# Redesigning a minibinder against bacteriophage replication gene A protein

Our target was bacteriophage replication gene A protein.

Target sequence: MPEARITWRDKQLNKRTVAMIQAAEKLARFQFTIMQGSYNSGGVTASAGTHDGGGAIDVAADQLNAAQRKAVVLALRQVGFAAWLRTPAQGNWPYHVHAIAVGDKDLSRGAAHQVAESGPRQSRCLGLWPAGLRPCDRCGVCDGCGS

Starting binder: DEEEKEDFKEEIRPDIKYSEKLIKELEESGNNNPEAKKELKKQLKMLKNMKTDDKKVKRAIKRIEEILSR

Structure prediction before any mutation:
Amino acid sequence: MPEARITWRDKQLNKRTVAMIQAAEKLARFQFTIMQGSYNSGGVTASAGTHDGGGAIDVAADQLNAAQRKAVVLALRQVGFAAWLRTPAQGNWPYHVHAIAVGDKDLSRGAAHQVAESGPRQSRCLGLWPAGLRPCDRCGVCDGCGS
Amino acid sequence: DEEEKEDFKEEIRPDIKYSEKLIKELEESGNNNPEAKKELKKQLKMLKNMKTDDKKVKRAIKRIEEILSR
């Protein structure tokens, strides 16, 4: 069954993603600026089509300090996003937090691959793993693969 | 710095693997897979936007360009 699509803050998203963003904003204690939503028809080249389906967002981070950028990543992961801080040193883009809602039924093929390949291999502990999803049950990546 | 560069290499590994999977799909189809071509073009533009010395990224770009030129 597909996700329920809506327009929210002038971005195409689905209701599940919006609820997750709002939960993350509550944890981080400030409102995020969404610079890119979901369901894009391939209009954003730097995203490699990961935003063409559901579940994908970019949170603007140029106006955030380093602690705030970490807080966005942490909050998004705690509510069930896979999330990555992207910096201008890494590529031709502004500071932003790229995030994919894990378990979204409308993921683009590229976004699904990012989630599947990143989950078992993220080595950053507890607060960096999506809070609404357990670490990889087979390896326990956020608690150490040996436990 | 060097720690941040190593973290980024780990973060982009899925994208490199996805690109390699798409290349294999095109090779197996005799370059007759429009969806895989479309996805590879998106991957190529993203990889070219990265500021990295990673040899795996450079190799992936070359392989994508080669298969798309056929």
């Amino acid at each position: 069954m597909p996700e329920a699509r809506i327009t929210w803050r002038d971005k195409q998203l689905n209701k599940r993603t919006v609820a997750m963003i709002q939960a993350a904003e509550k944890l981080a204690r400030f409102q995020f600026t969404i610079m890119q939503g979901s369901y894009n028809s391939g209009g954003v080249t730097a995203s490699a089509g990961t935003h063409d389906g559901g579940g994908a967002i970019d949170v603007a981070a140029d106006q955030l300090n380093a602690a705030q950028r970490k807080a966005v990543v942490l909050a998004l992961r705690q509510v069930g996003f896979a999330a990555w801080l992207r910096t201008p040193a890494q590529g031709n883009w502004p500071y932003h937090v790229h995030a994919i809602a894990v378990g979204d039924k409308d993921l683009s093929r590229g976004a699904a691959h990012q989630v599947a390949e990143s989950g078992p291999r993220q080595s950053r502990c507890l607060g960096l793993w999506p809070a609404g999803l357990r670490p990889c049950d087979r390896c326990g990546v956020c608690d150490g693969c040996g436990s | 710095d060097e720690e941040e560069k190593e973290d980024f290499k780990e973060e982009i590994r899925p994208d490199i693997k996805y690109s390699e999977k798409l290349i294999k799909e095109l090779e197996e189809s005799g370059n007759n897979n429009p969806e895989a071509k479309k996805e590879l073009k998106k991957q190529l533009k993203m990889l070219k936007n990265m500021k990295t010395d990673d040899k795996k990224v450079k190799r992936a770009i070359k392989r994508i360009e080669e298969i798309l030129s056929r």

Every structure and binding change here was predicted by a computational model, and none was measured.

## 1. L22P and E25A

The pair L22P and E25A was predicted to reduce affinity greatly compared with the starting design, our first running best. In the binder's first helix, Glu25 had formed a salt bridge with target Arg109, and Leu22 had grazed it. The variant could not be placed reliably. Proline may have disrupted the helix, while alanine removed a complementary charge, and either could have been responsible.

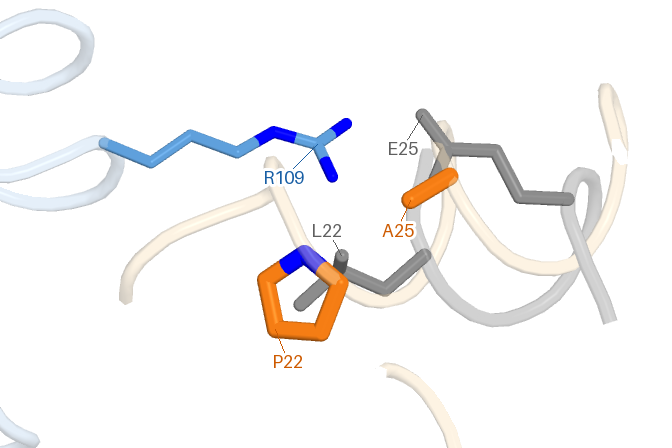
L22P and E25A laid onto the earlier pose near target Arg109, with old side chains gray, new ones orange and target residues blue. Here and below, any dashes link polar atoms that lie close in one sampled model; some don't hold up in repeat predictions, and the text doesn't count them.

## 2. E11D and D15E

With E11D and D15E built in, the binder was expected to be a looser partner. Binder residue 11 still lay against target Trp84 but lost its salt bridge with Arg86, probably because aspartate is one carbon shorter. Binder residue 15 kept its hydrogen bond to target Gln114. That made the lost bridge the likelier cause, though packing on target Trp93 and Gly49 also diminished.

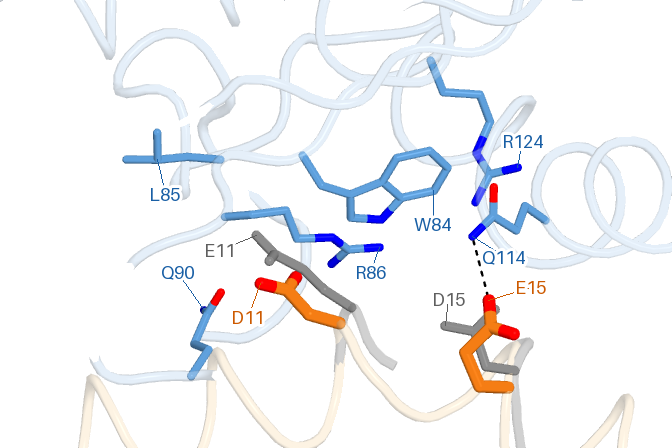
E11D and D15E with target residues including Trp84, Arg86 and Gln114.

## 3. Y18F and K38R

Predicted binding by the Y18F and K38R variant far surpassed that of the running best. Binder Phe18 rested on target Arg109, Gly110 and His113 just as tyrosine had, and residue 38, in the binder's second helix, made no lasting contact before or after. The contacts did not explain the gain. Both replacements were carried forward.

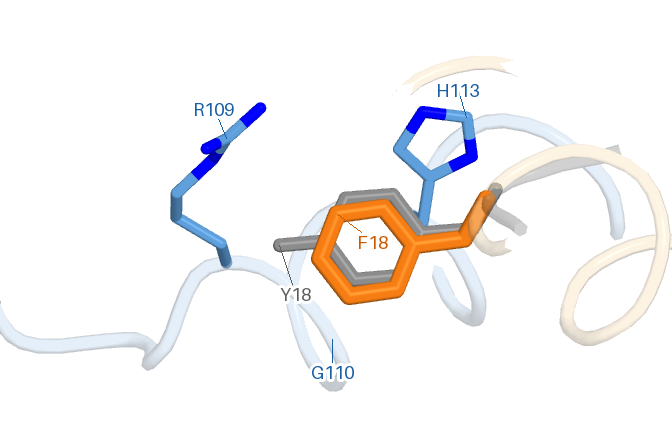
Y18F beside target Arg109, Gly110 and His113.

## 4. F18I and K51F

Together, F18I and K51F were predicted to cut affinity sharply, and no dependable pose emerged. Binder Phe18 had covered part of a target helix, while Lys51 had stretched along the target loop from Pro88 to Asn92. A branched isoleucine or a rigid ring might have fitted its site poorly, but we could not separate the two.

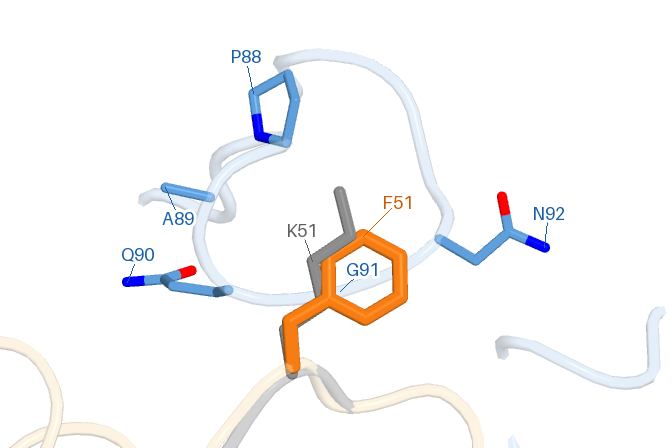
K51F with the target loop from Pro88 to Asn92.

## 5. K17Q and M50E

Introducing K17Q and M50E made the binder a much looser partner in the model, with no reliable pose. Glutamine removed the charge that binder Lys17 had paired with target Glu117. Glutamate put a charge on the binder's loop, where Met50 had brushed target Gln90, Gly91 and Trp93. Either change could have been costly.

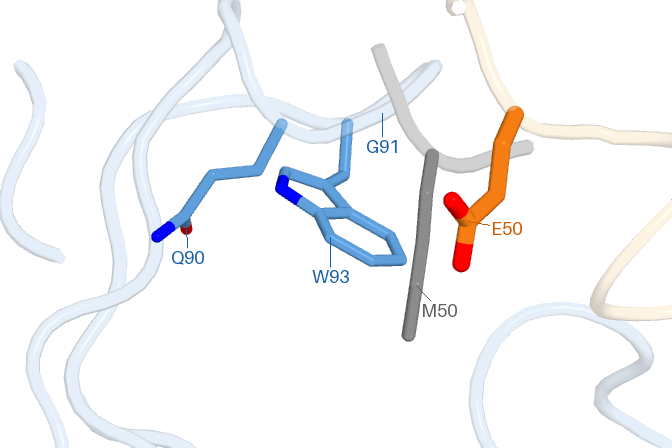
M50E near target Gln90, Gly91 and Trp93.

## 6. D7L

Computed binding by the D7L variant resembled that of the running best. Neither side chain at this position in the binder's first helix held a steady contact with the target, so there was presumably little to lose. Binder Met50 gained packing on target Trp93, but the replacement was not kept.

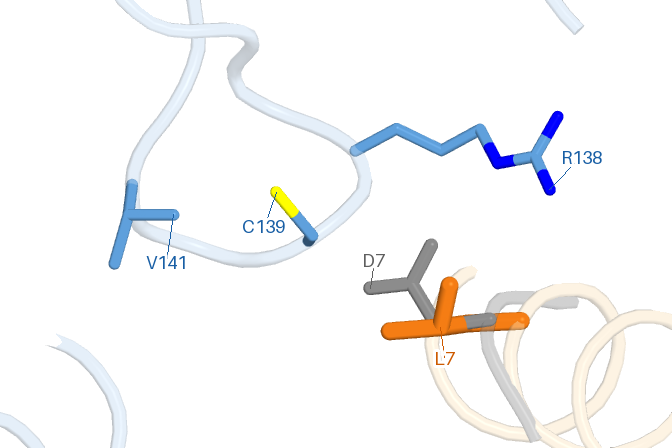
D7L with target Arg138, Cys139 and Val141.

## 7. F18Y

F18Y was predicted to reduce affinity greatly. Both rings touched target Arg109, Gly110 and His113, although binder Phe8 lost its packing on target Arg86. Notice that binder Arg38 stayed in place, so this reversal pointed to Y18F as the source of the gain in trial 3. Perhaps a hydroxyl at the tip of the ring was hard to accommodate, though the contacts did not show why.

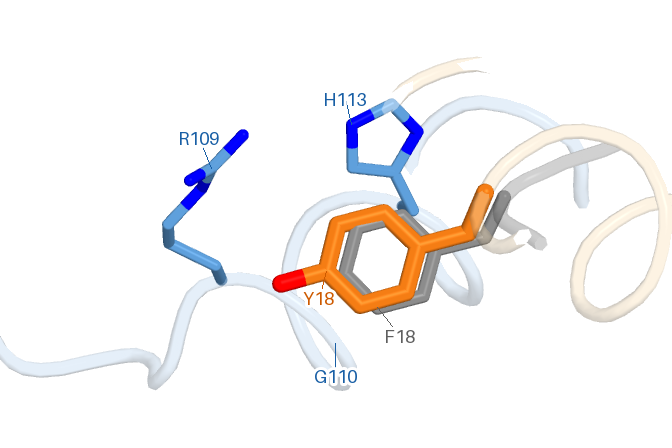
F18Y beside target Arg109, Gly110 and His113.

## 8. E11P

With E11P, the target was expected to find the binder a far looser partner. Binder Glu11 had leaned on target Trp84 and paired with Arg86, whereas proline offered a backbone hydrogen bond to Arg86 and packing on Gln90. The binder shifted, making some new contacts but pulling its Phe8 off target Arg86, Gln90 and Trp93. Lost charge and helix strain were both plausible causes.

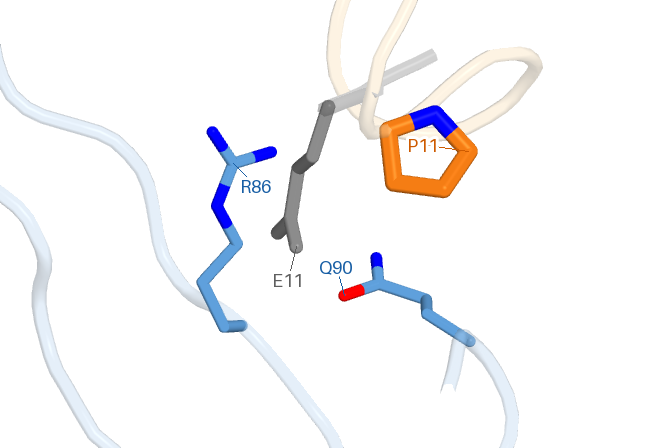
E11P near target Arg86 and Gln90, with the old binder laid onto the new pose.

## 9. N31G

Modelled binding by the N31G variant was much like that of the running best. This binder loop position did not engage the target with either residue, and loops often accept glycine. Asparagine stayed.

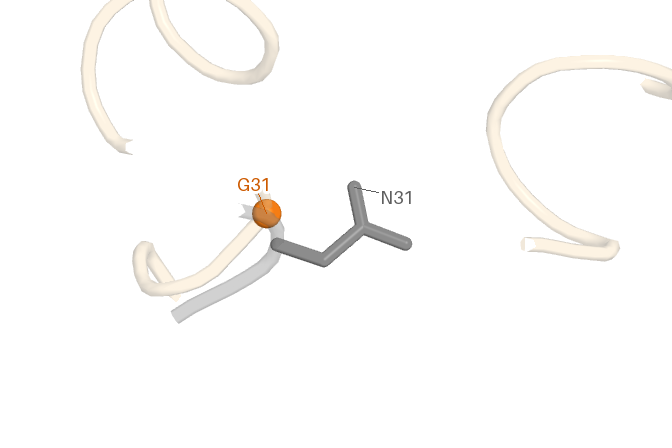
N31G, with no target residue near enough to draw.

## 10. P14N and K51N

P14N with K51N was predicted to leave affinity about the same. Binder Asn14 retained proline's packing on target Glu117 and added a hydrogen bond to Ser118 and a backbone one to His113. Binder Asn51 kept the backbone bond to target Gln90 but covered less of that loop than lysine. Contacts also came and went elsewhere, so gains and losses may have cancelled. Neither replacement was kept.

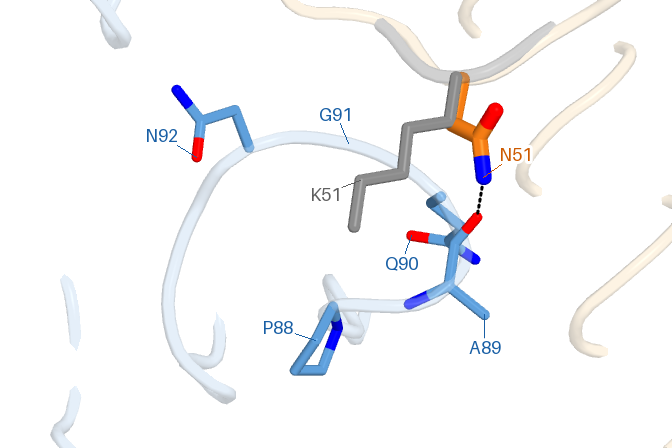
K51N with the target loop from Pro88 to Asn92.

## 11. P14I

P14I made the binder a tighter partner in the prediction. Binder Pro14 had touched only target Glu117, while isoleucine lay against both Gln114 and Glu117 and made a backbone hydrogen bond to His113. Farther off, binder Asp7 paired with target Arg77 and Arg121, and binder Glu4 reached target Leu85, although the binder's Phe8 and Asp15 gave up contacts.

Asparagine had produced several of the same changes, so isoleucine's nonpolar bulk may have made the difference, though K51N clouded that comparison. P14I joined the running best.

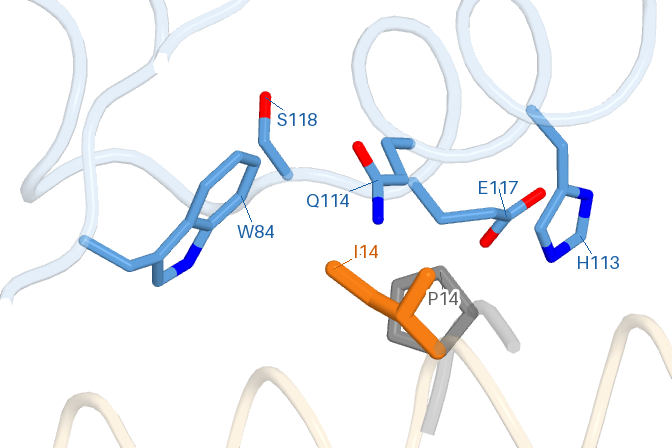
P14I among target Trp84, His113, Gln114, Glu117 and Ser118.

## 12. F18N and K51T

Predicted binding by the F18N and K51T variant resembled that of the running best, which stayed in place. Binder Asn18 held on to target His113 but left Arg109 and Gly110. Of lysine's contacts, binder Thr51 kept only the backbone bond to target Gln90. Apparently the longer reach of the old side chains was dispensable here.

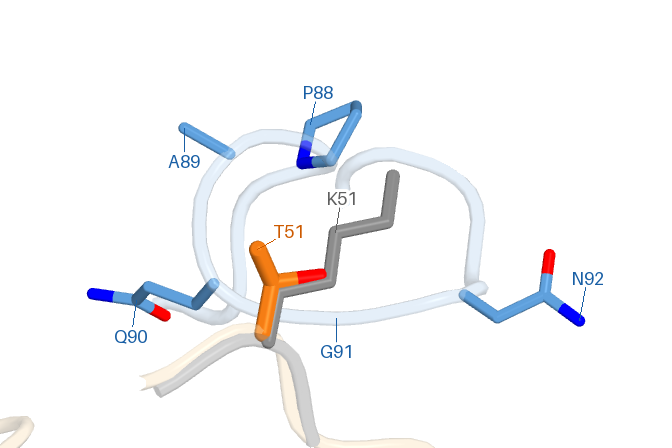
K51T with the target loop from Pro88 to Asn92.

## 13. K17R

K17R was predicted to roughly preserve affinity. Binder Arg17 maintained the salt bridge to target Glu117 without lysine's packing on His113 and Glu117, and binder Glu3 gained a bridge to target Arg77. Either positive side chain seemed to serve, and lysine was retained.

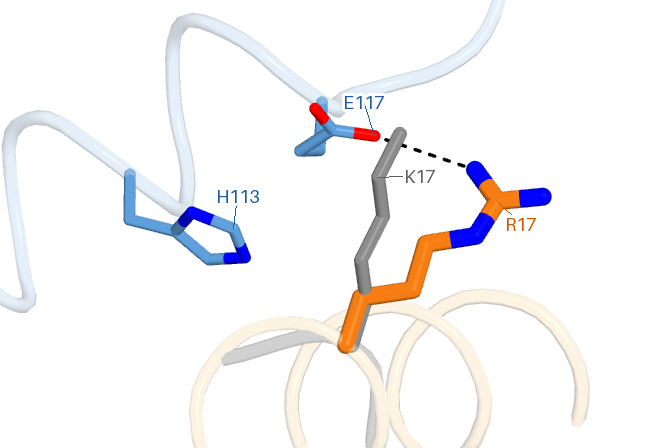
K17R beside target His113 and Glu117.

## 14. L22G

With L22G, the binder was expected to be an essentially unchanged partner. Binder residue 22 lost its glancing contact with target Arg109, and binder Glu39 picked up a salt bridge to that arginine. Leucine's side chain apparently contributed little to the interface, but the replacement was not adopted.

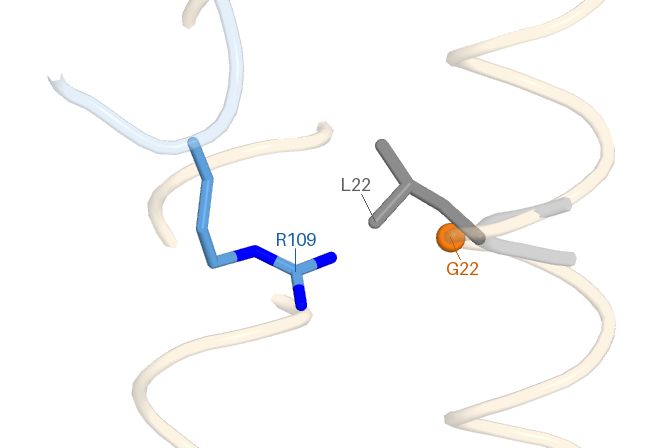
L22G near target Arg109.

## 15. F18L

Computed binding by the F18L variant was about level with that of the running best. Binder Leu18 no longer reached target Arg109 or Gly110, but preserved the packing and backbone hydrogen bond with His113. An aromatic ring thus seemed optional in this design, although phenylalanine stayed.

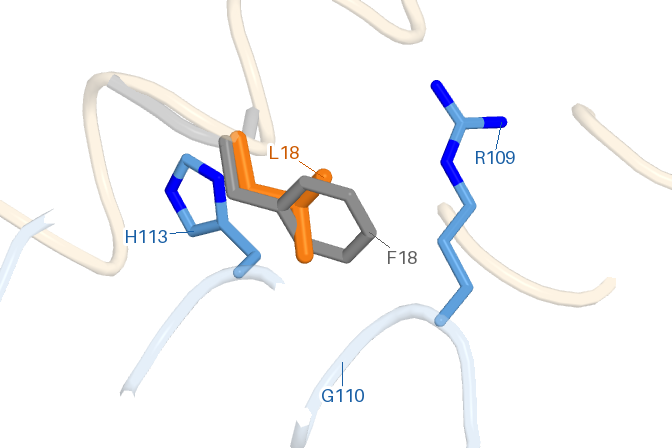
F18L beside target Arg109, Gly110 and His113.

## 16. E6D and D7M

E6D with D7M was predicted to change affinity little, and was not carried forward. Binder residue 6 lost a faint touch on target Arg121. Binder Met7 gave up aspartate's bridges to target Arg77 and Arg121, while staying on Trp84 and adding Leu85. Nonpolar packing may have made up for the lost charge pairs.

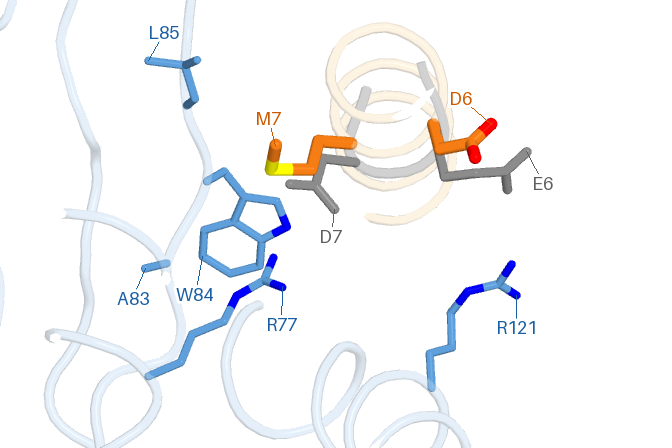
E6D and D7M with target residues including Arg77, Trp84, Leu85 and Arg121.

## 17. F18Q

F18Q left the binder much the same partner in the model. Binder Gln18 lost the ring's contacts with target Arg109 and Gly110, kept those with His113, and added another hydrogen bond to that histidine. A flexible polar side chain therefore appeared acceptable, and the running best stood.

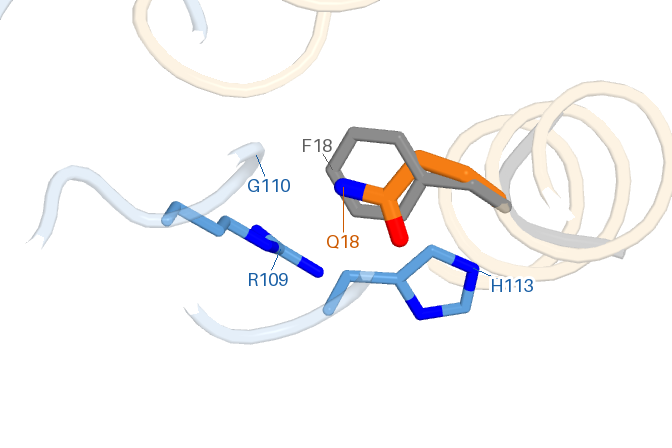
F18Q beside target Arg109, Gly110 and His113.

## 18. M46V

Modelled binding by the M46V variant resembled that of the running best. In the binder's second helix, Met46 had touched target Ala48 and Trp93, whereas the shorter valine reached only Ala48. That contact with the tryptophan seemed to add little. Methionine remained.

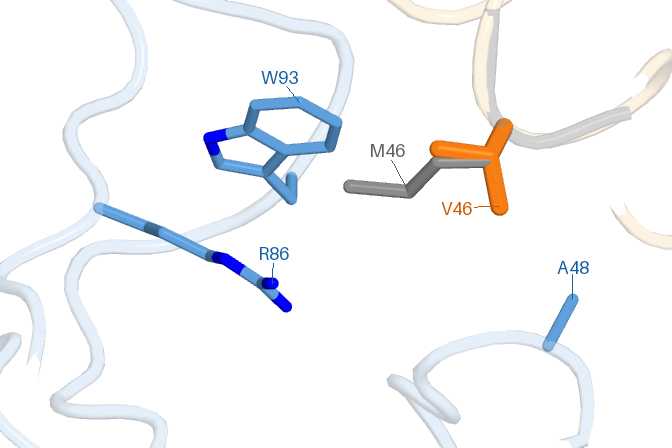
M46V near target Ala48, Arg86 and Trp93.

## 19. D7L and M50Q

D7L with M50Q was predicted to reduce affinity greatly. Binder Leu7 lost aspartate's bridges to target Arg77 and Arg121 and only skimmed Trp84, while binder Glu10 let go of target Trp84, Ser118 and Gly119. Binder Gln50 made the same light contacts as methionine.

Recall that D7L had been neutral before Asp7 engaged the target. Here leucine may have removed the bridges without supplying the packing seen with Met7. Yet both trials that put a polar residue at binder position 50 fared badly, so the blame could not be assigned.

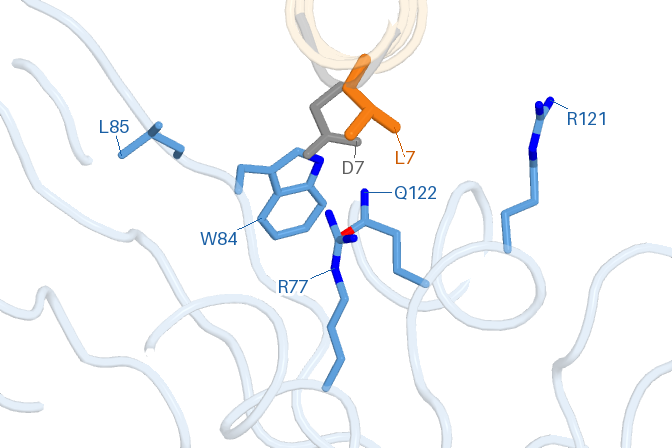
D7L among target Arg77, Trp84, Leu85, Arg121 and Gln122.

## What the target wanted from a binder

The overall best design came from trial 11. It carried P14I, Y18F and K38R, had a confidently modelled interface, and was predicted to bind far better than the start.

Final sequence: DEEEKEDFKEEIRIDIKFSEKLIKELEESGNNNPEAKRELKKQLKMLKNMKTDDKKVKRAIKRIEEILSR

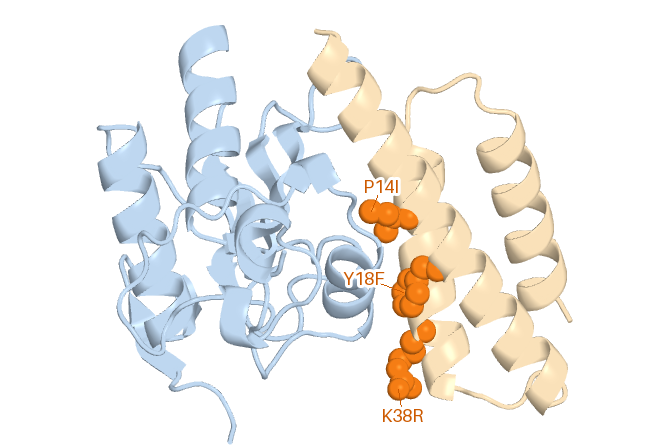
The final complex, with the target pale blue, the binder pale orange and side chains that differ from the start as orange spheres.

The predictions favored a first binder helix that combined complementary charges with nonpolar packing. Binder Glu11 reached target Arg86 while resting on Trp84, and lysine or arginine at binder position 17 paired with target Glu117. Binder Asp7 met target Arg77 and Arg121, although methionine was tolerated alongside E6D. Isoleucine was preferred to proline at binder position 14, against target Gln114 and Glu117. At binder position 18, phenylalanine was strongly preferred to tyrosine, and once Ile14 was present, leucine, glutamine and asparagine (with K51T) did about as well, each keeping contact with target His113.

In the binder's loop, position 51 accepted lysine and, in paired replacements, asparagine or threonine, all preserving the backbone bond to target Gln90.

The predictions argued against Tyr18 and Pro11 in the binder. With less certainty, because these came only in pairs, they also disfavored shortening Glu11, putting proline at 22, removing the charge at 17 or 25, placing isoleucine at 18 or phenylalanine at 51, and making Met50 polar.